A nanobody against a tick carboxypeptidase inhibitor, change by change

The starting design is a 123-residue nanobody set against the carboxypeptidase inhibitor of the tick Rhipicephalus bursa. Its CDR2 loop and nearby framework cover the target's C-terminal tail, CDR1 reaches toward the N-terminal region, and CDR3 rests alongside. All structures and binding effects here, however plausible, are computed rather than measured.

Target sequence: NECVSKGFGCLPQSDCPQEARLSYGGCSTVCCDLSKLTGCKGKGGECNPLDRQCKELQAESASCGKGQKCCVWLH

Starting nanobody: EVQLLESGGGEVQPGGSLRLSCAASGFFVSTSKMSWYRQAPGKQREWVSVIFFFGLTFYAESVKGRFTISRDNAKNTLYLQMSSLRAEDTAVYYCVRSRSLTRRRDGDEDKYWGQGTLVTVKP

Predicted starting complex, target first:
């Protein structure tokens, strides 16, 4: 589709911040500039309390703010 | 409609190799969290590997160094390359798409499952 042919990706609206959304067609969801996805959510993670047991993406935890860390859910 | 169609299973000798494929439709593999699970007879389903949409991969300890998850975004297809196969790898292997990135562990109702492909490692 047009979105993918331009080097972008189709993501659910909840996973693509408004500033990364593009108007290219072909997505049933939204066309997203994946290069603008930053921080924990941009790597597929979720910010959680520091005491949560999870696989941490330490490089992205700073983007979660004080008292949180970036978790990825393996399963 | 989301569909996941696994193939590439079969019988193999110990130490052998197989590549499993999962043809996807109704969504894009390139922007999805995709996983392989397996279930041996009489056992619970076991997570094997995951690939995130930005390409980061993780593996269960039992398969690290032997299995490689990958994808071909142009073909909308997920792969599992299996090498150095052992008897304990005998199982039905399932291709799985997670519906959300935000849950600690997606429940069965939060995942789309393929029908599975049987891998048998013979003596």
């Amino acid at each position: 589709n047009e979105c993918v042919s331009k080097g972008f990706g189709c993501l659910p609206q909840s996973d693509c911040p408004q500033e990364a959304r593009l108007s290219y067609g072909g997505c049933s969801t939204v066309c997203c500039d994946l290069s603008k996805l930053t921080g924990c959510k941009g790597k597929g993670g979720e910010c959680n309390p520091l005491d949560r047991q999870c696989k941490e993406l330490q490089a992205e935890s700073a983007s979660c703010g004080k008292g949180q860390k970036c978790c990825v859910w393996l399963h | 409609e989301v569909q996941l169609l696994e193939s590439g299973g079969g019988e193999v000798q110990p130490g052998g190799s197989l590549r499993l494929s999962c043809a996807a439709s109704g969504f894009f593999v390139s922007t999805s969290k995709m996983s392989w699970y397996r279930q041996a007879p009489g056992k619970q389903r076991e997570w094997v590997s995951v690939i995130f949409f930005f390409g980061l991969t993780f593996y269960a300890e039992s398969v690290k160094g032997r299995f490689t998850i990958s994808r071909d975004n142009a073909k909308n297809t997920l792969y599992l390359q299996m090498s150095s196969l052992r008897a304990e790898d005998t199982a039905v292997y399932y291709c799985v798409r997670s519906r959300s990135l935000t849950r600690r562990r997606d429940g069965d109702e939060d995942k789309y499952w393929g029908q599975g492909t049987l891998v048998t490692v013979k003596p």

Numbering runs sequentially along each chain, not by an antibody scheme. Each mutant is made from and compared with the working design, the best one so far.

The first mutant is Lys33Tyr + Phe58Gln. Binder Lys33 hydrogen-bonds to the backbone of target Trp73, and Phe58 lies against target Lys55, Val72 and Leu74. Predicted binding comes out far weaker, with no reliable placement of the nanobody. Losing either the bond or the aromatic cover could be responsible.

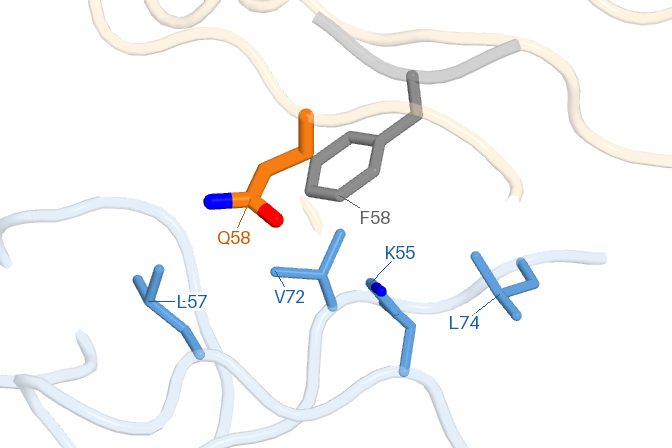
Phe58Gln beside target Lys55, Val72 and Leu74, with the old side chain gray, the new one orange and target residues blue. Here and below, any dashes link polar atoms that lie close in one sampled model; some don't hold up in repeat predictions, and the text doesn't count them.

Phe28Ala + Arg104Pro changes residues that touch target Cys10 and Trp73, respectively. The predicted verdict: steady. Ala28 meets target Val4, and Pro104 keeps the tryptophan contact. New CDR3 backbone bonds to target Asp15 and Glu46 may offset contacts lost in CDR1.

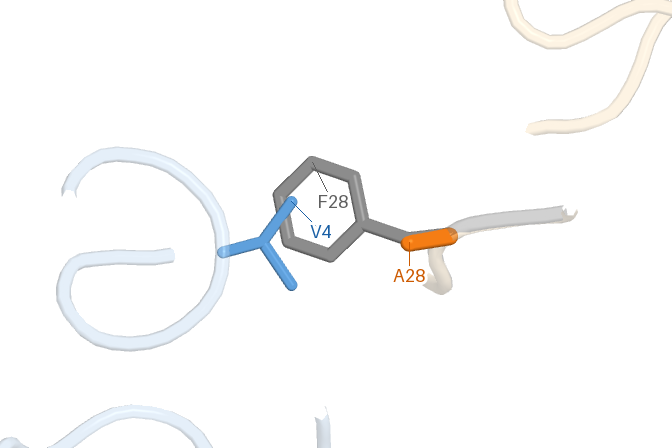
Phe28Ala near target Val4, with the old binder laid onto the new pose.

Arg104Pro + Arg105Ser repeats the proline beside target Trp73 and replaces an arginine that has no regular partner. This mutant looks like a step backward in the model. Ser105 only grazes target His75, while CDR1 loses contact with target Cys10 and Leu11. The previous mutant tolerates similar losses, so suspicion falls on the serine.

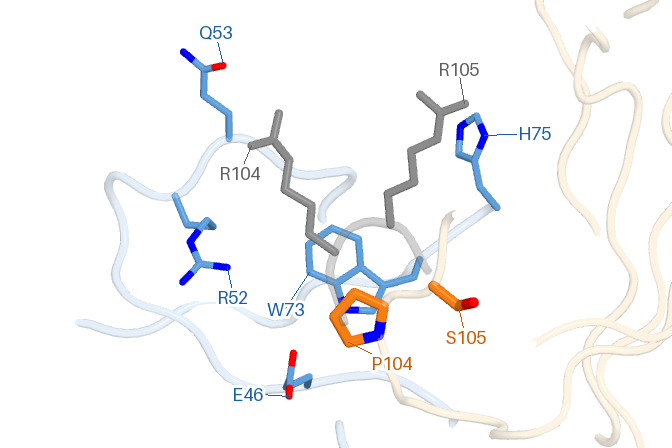
Arg104Pro + Arg105Ser near target Trp73 and His75.

Leu101Met + Arg105Tyr changes a leucine resting on target Gly44, plus the same unpartnered arginine. Computed binding is about equal to the working design's. Met101 keeps the glycine contact and Tyr105 finds no lasting partner, which probably explains the tie.

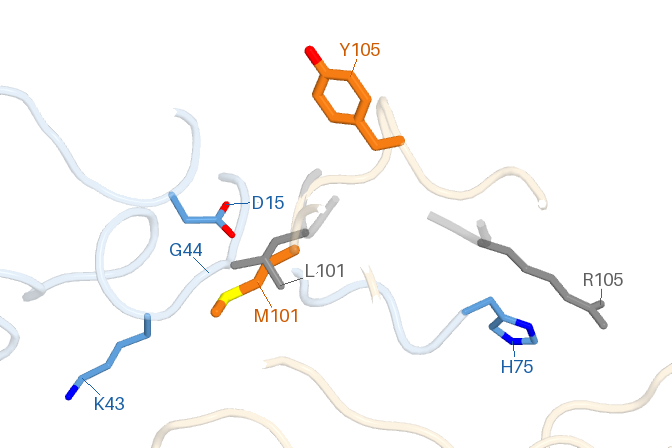
Leu101Met + Arg105Tyr near target Gly44 and His75.

Val50Tyr + Phe53Thr alters CDR2 where it touches target Leu74 and Leu37. The predicted verdict: much worse, with no dependable binding position. Tyrosine may crowd the tail, or threonine may offer too little nonpolar surface.

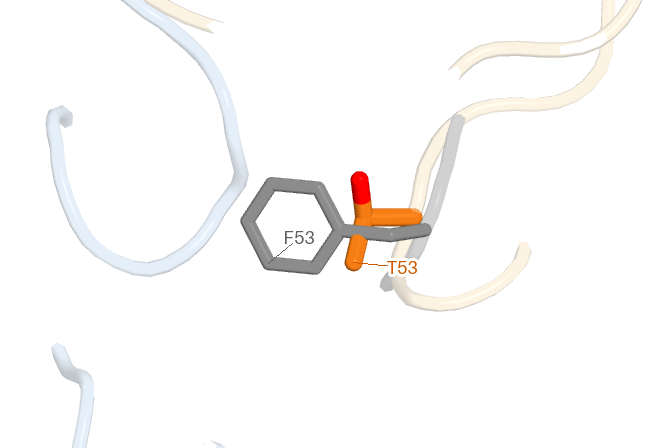
Phe53Thr, with the old binder laid onto the new pose.

Arg104Ile + Arg105Tyr replaces the arginine on target Trp73 and its free neighbor. This looks like a big step backward, as the model cannot place the nanobody with confidence. Since Tyr105 is tolerated alongside Met101, the likelier culprit is isoleucine or the loss of both charges.

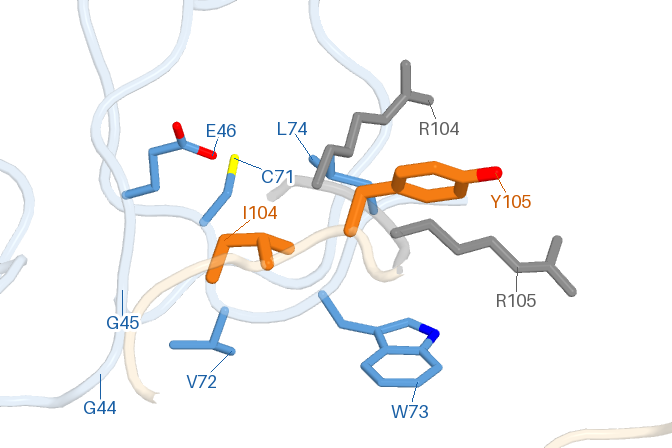
Arg104Ile + Arg105Tyr near target Glu46 and Trp73, with the old binder overlaid.

Thr102Arg + Arg103His changes two residues that only brush target Glu46 and Trp73. Predicted binding comes out about level. Arg102 forms a salt bridge with target Asp15, and His103 settles against target Trp73 and His75. CDR2 loses contacts with target Leu57 and Leu74, perhaps cancelling the gain.

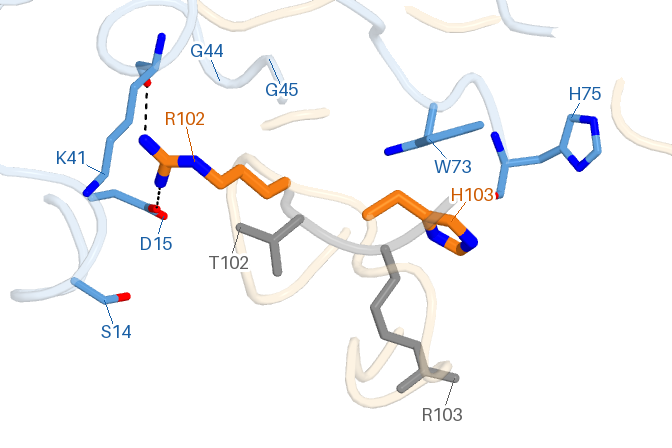
Thr102Arg + Arg103His near target Asp15, Trp73 and His75.

Thr31His replaces a threonine that lies along target Gly9 to Leu11 and bonds to the backbone of Cys10 there. The computed verdict: steady. The pose shifts, and His31 bonds to the backbone of target Gly7 while touching target Phe8 and Leu34, apparently an even trade.

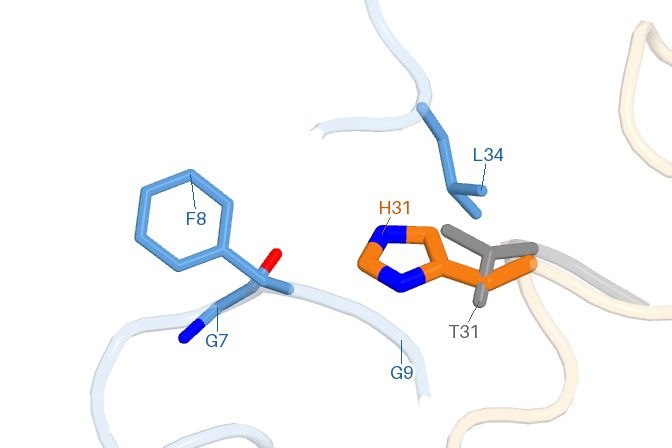
Thr31His near target Gly7, Phe8 and Leu34, with the old binder overlaid.

Phe52Leu + Phe54Lys removes one ring from target Gly44 and Val72 and another from target Lys43. This looks like an improvement in predicted binding and becomes the working design. Leu52 keeps its predecessor's partners, Lys54 lies against target Gly42 and Lys43, and binder Phe28 moves onto target Ser5 to Gly7. Slimmer side chains may let the nanobody settle better, though neither change is tested alone.

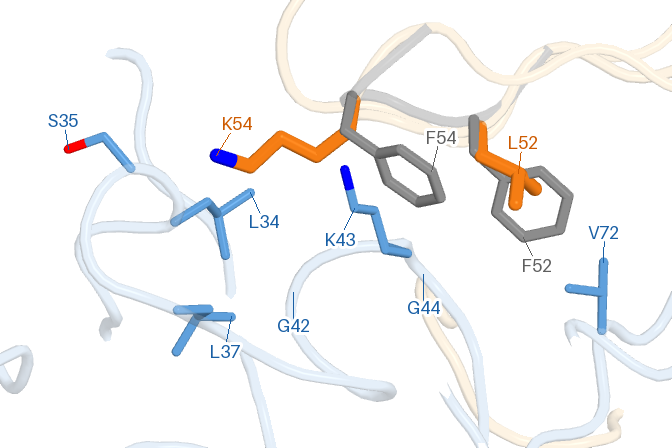
Phe52Leu + Phe54Lys near target Lys43, Gly44 and Val72, with the old binder overlaid.

Ser100Gly + Arg105Glu changes a serine with no regular partner and an arginine grazing target His75. Predicted binding comes out weaker. Glu105 still just reaches that histidine, and Gly100 skims target Pro12 and Asp15. A negative charge may be unwelcome in a loop approaching that aspartate.

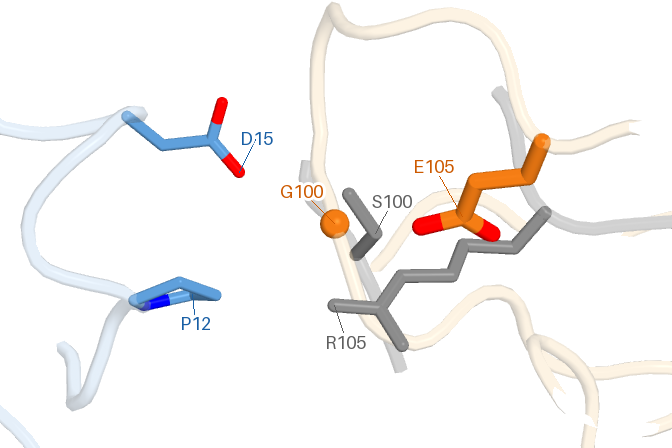
Ser100Gly + Arg105Glu near target Pro12 and Asp15.

Phe28Leu + Ser100Gly pairs the same glycine with a change to the ring on target Ser5 to Gly7. The predicted verdict: improved, and both changes are kept. Leu28 fits against target Val4 and Gly7, while the backbones of binder Leu101 and Thr102 bond to target Asp15. Glycine's flexibility may help the loop present its backbone to the acid, although leucine could share the credit.

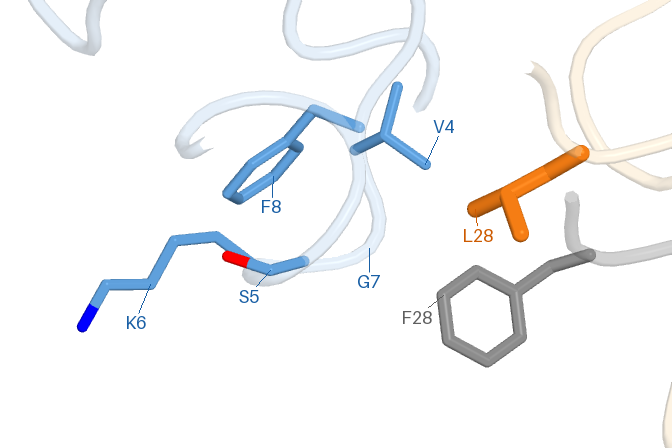
Phe28Leu near target Val4 and Gly7.

Arg99Lys swaps a residue at the very edge of target Pro12. The mutant looks like an improvement in the model and is carried forward. Lysine makes the same faint contact, so the contacts do not explain the gain.

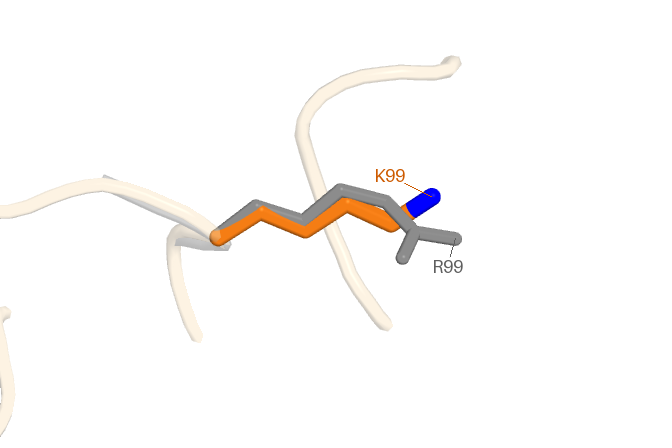
Arg99Lys, with no target residue close enough to draw.

Arg103Gly + Arg105Ser removes two arginines that are now well engaged. Arg103 touches target Ser14 and pairs with target Glu46, while Arg105 touches target Pro12, bonds to target Ser14 and pairs with target Asp15. Computed binding comes out weaker. Gly103 hardly reaches the target, and Ser105 makes a backbone bond to target His75. Losing one or both salt bridges is the likely cost.

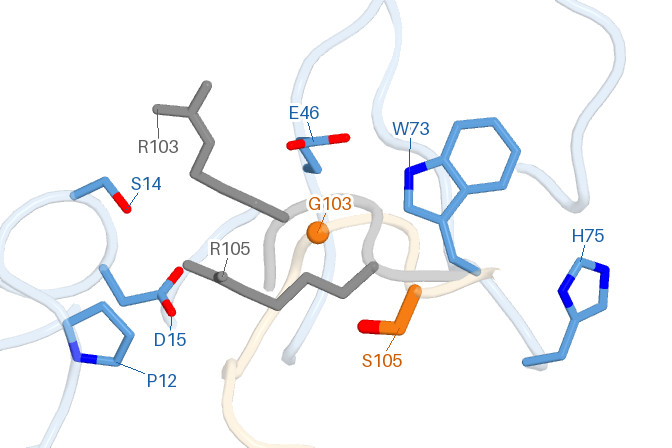
Arg103Gly + Arg105Ser near target Asp15, Glu46 and His75.

Thr102His replaces a threonine that hydrogen-bonds to target Asp15 and Lys41 and nestles against target Gly44 and Gly45. The predicted verdict: slightly worse. Histidine keeps similar partners, but binder Arg103 loses its backbone bond to the aspartate, suggesting that the ring nudges the loop aside.

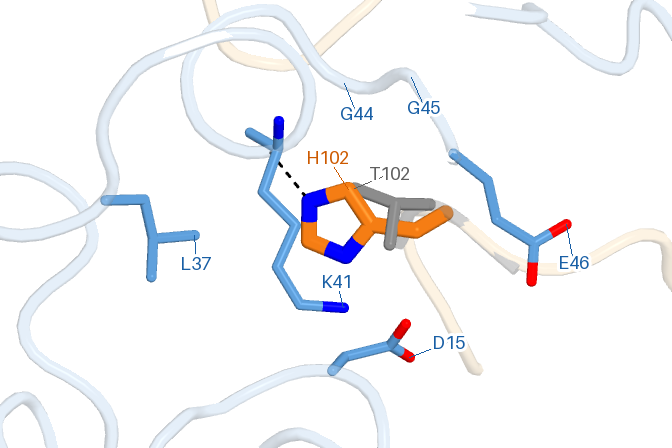
Thr102His near target Asp15, Lys41 and Gly44.

Phe53Asn + Arg104Ile changes a ring now on target Leu34, Gly42 and Gly44, and the arginine on target Trp73. This looks like a large step backward, with no trustworthy modelled complex. Either packing loss could matter, and removing a positive charge near target Arg52 evidently does not compensate.

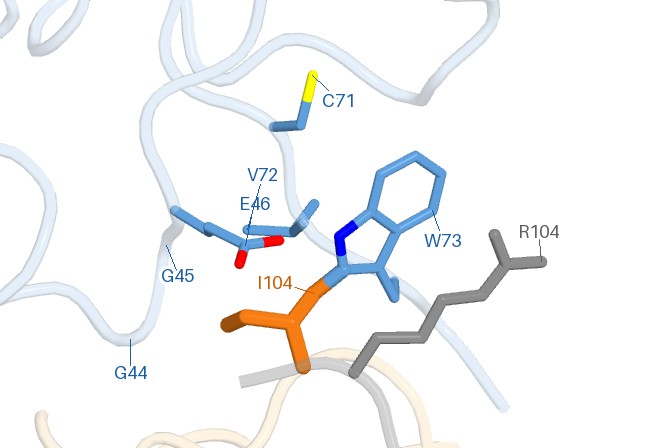
Arg104Ile near target Glu46 and Trp73, with the old binder overlaid.

Thr102Arg, alone this time, replaces the threonine between target Asp15 and Lys41. Predicted binding comes out far weaker. Arg102 gains a salt bridge to the aspartate, but binder Arg103 loses its backbone bond there and Leu52 leaves target Gly44. The same change is tolerated earlier with His103, so bulk may matter only once the loop sits this closely.

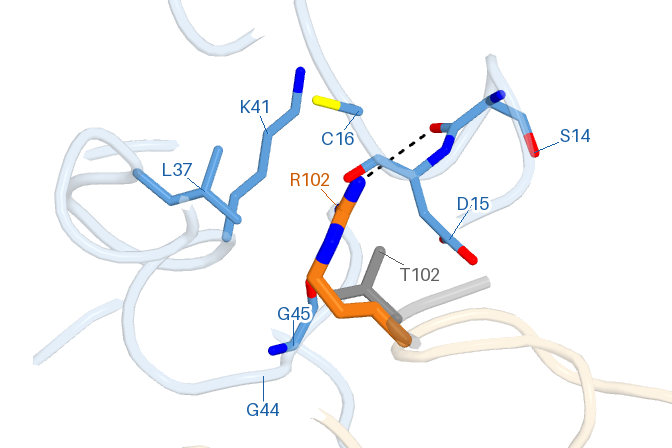
Thr102Arg near target Asp15, Lys41 and Gly45.

Thr31Trp + Leu101Val changes a threonine on target Gly9 and Leu34 and a leucine on target Leu11, Asp15 and Leu34. The computed verdict: steady. Trp31 bonds to the backbone of target Gly7 and touches target Leu34 and Ser35. Val101 retains the leucine contacts and the backbone bond to the aspartate, which seems sufficient.

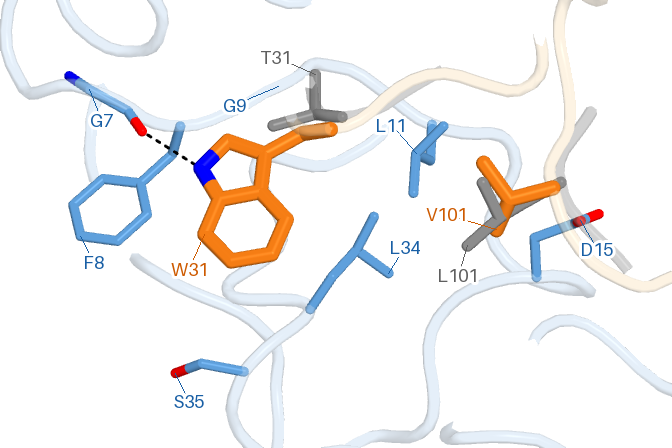
Thr31Trp + Leu101Val near target Gly7, Leu11 and Leu34.

Arg103Asp reverses the charge paired with target Glu46. Honestly, the prediction looks like a wash. Asp103 bonds to target Ser14 and keeps the backbone bond to target Asp15 despite their like charges, so the backbone may matter most here. Binder Arg105 also loses its contacts, at no clear net cost.

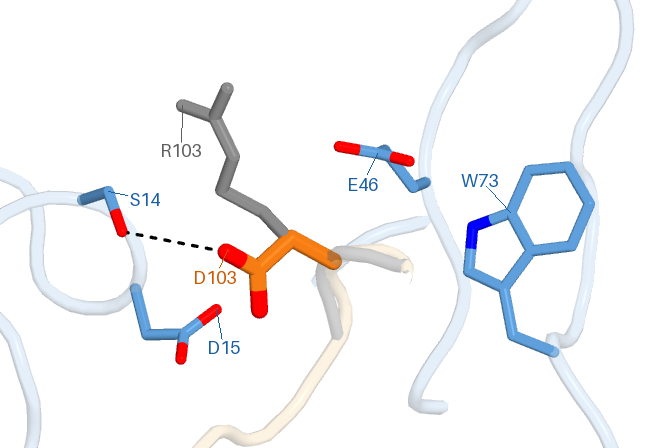
Arg103Asp near target Ser14, Asp15 and Glu46.

Arg105Ser alone removes the side chain spanning target Pro12, Ser14 and Asp15. Predicted binding comes out weaker. Serine only brushes target His75, and binder Arg103 loses its backbone bond to the aspartate. Because the previous mutant sheds the Arg105 salt bridge harmlessly, an effect on loop shape may be the better explanation.

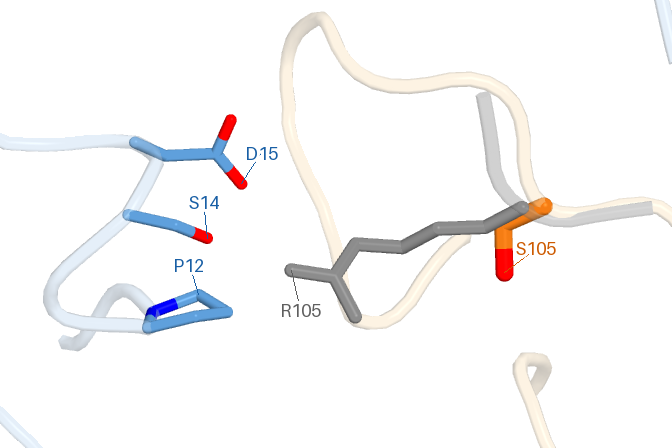
Arg105Ser near target Pro12, Ser14 and Asp15.

The best design overall carries Phe28Leu + Phe52Leu + Phe54Lys + Arg99Lys + Ser100Gly, and its predicted binding is far better than the starting design's.

Final nanobody: EVQLLESGGGEVQPGGSLRLSCAASGFLVSTSKMSWYRQAPGKQREWVSVILFKGLTFYAESVKGRFTISRDNAKNTLYLQMSSLRAEDTAVYYCVRSKGLTRRRDGDEDKYWGQGTLVTVKP

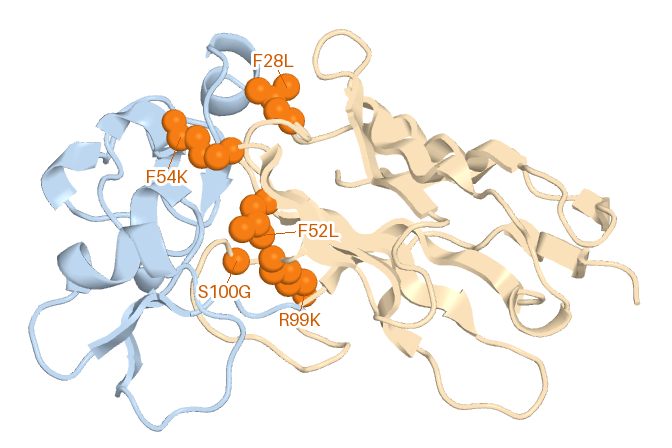
The final complex, with the target pale blue, the binder pale orange and side chains that differ from the start as orange spheres.

The predictions favor a binder that covers the target's tail, Val72 to His75, with nonpolar side chains at binder positions 47, 50, 52 and 58, while Lys33 bonds to the tail's backbone. They also favor keeping binder Phe53 against target Leu34 and Gly44. Leu52 with Lys54, and Leu28 with Gly100, help as pairs, and Lys99 helps for reasons the contacts leave open.

In CDR3, the predictions favor a backbone that bonds to target Asp15, with a nonpolar residue at binder position 101, compact threonine at 102 and arginine retained at 104 and 105. Positions 31 and 103 are more forgiving. They argue against bulk at 102 in the closely seated loop, and against serine or probably glutamate at 105. Isoleucine at 104, small polar residues at 53, tyrosine at 33 or 50 and glutamine at 58 also look best avoided, although each is seen only alongside another change.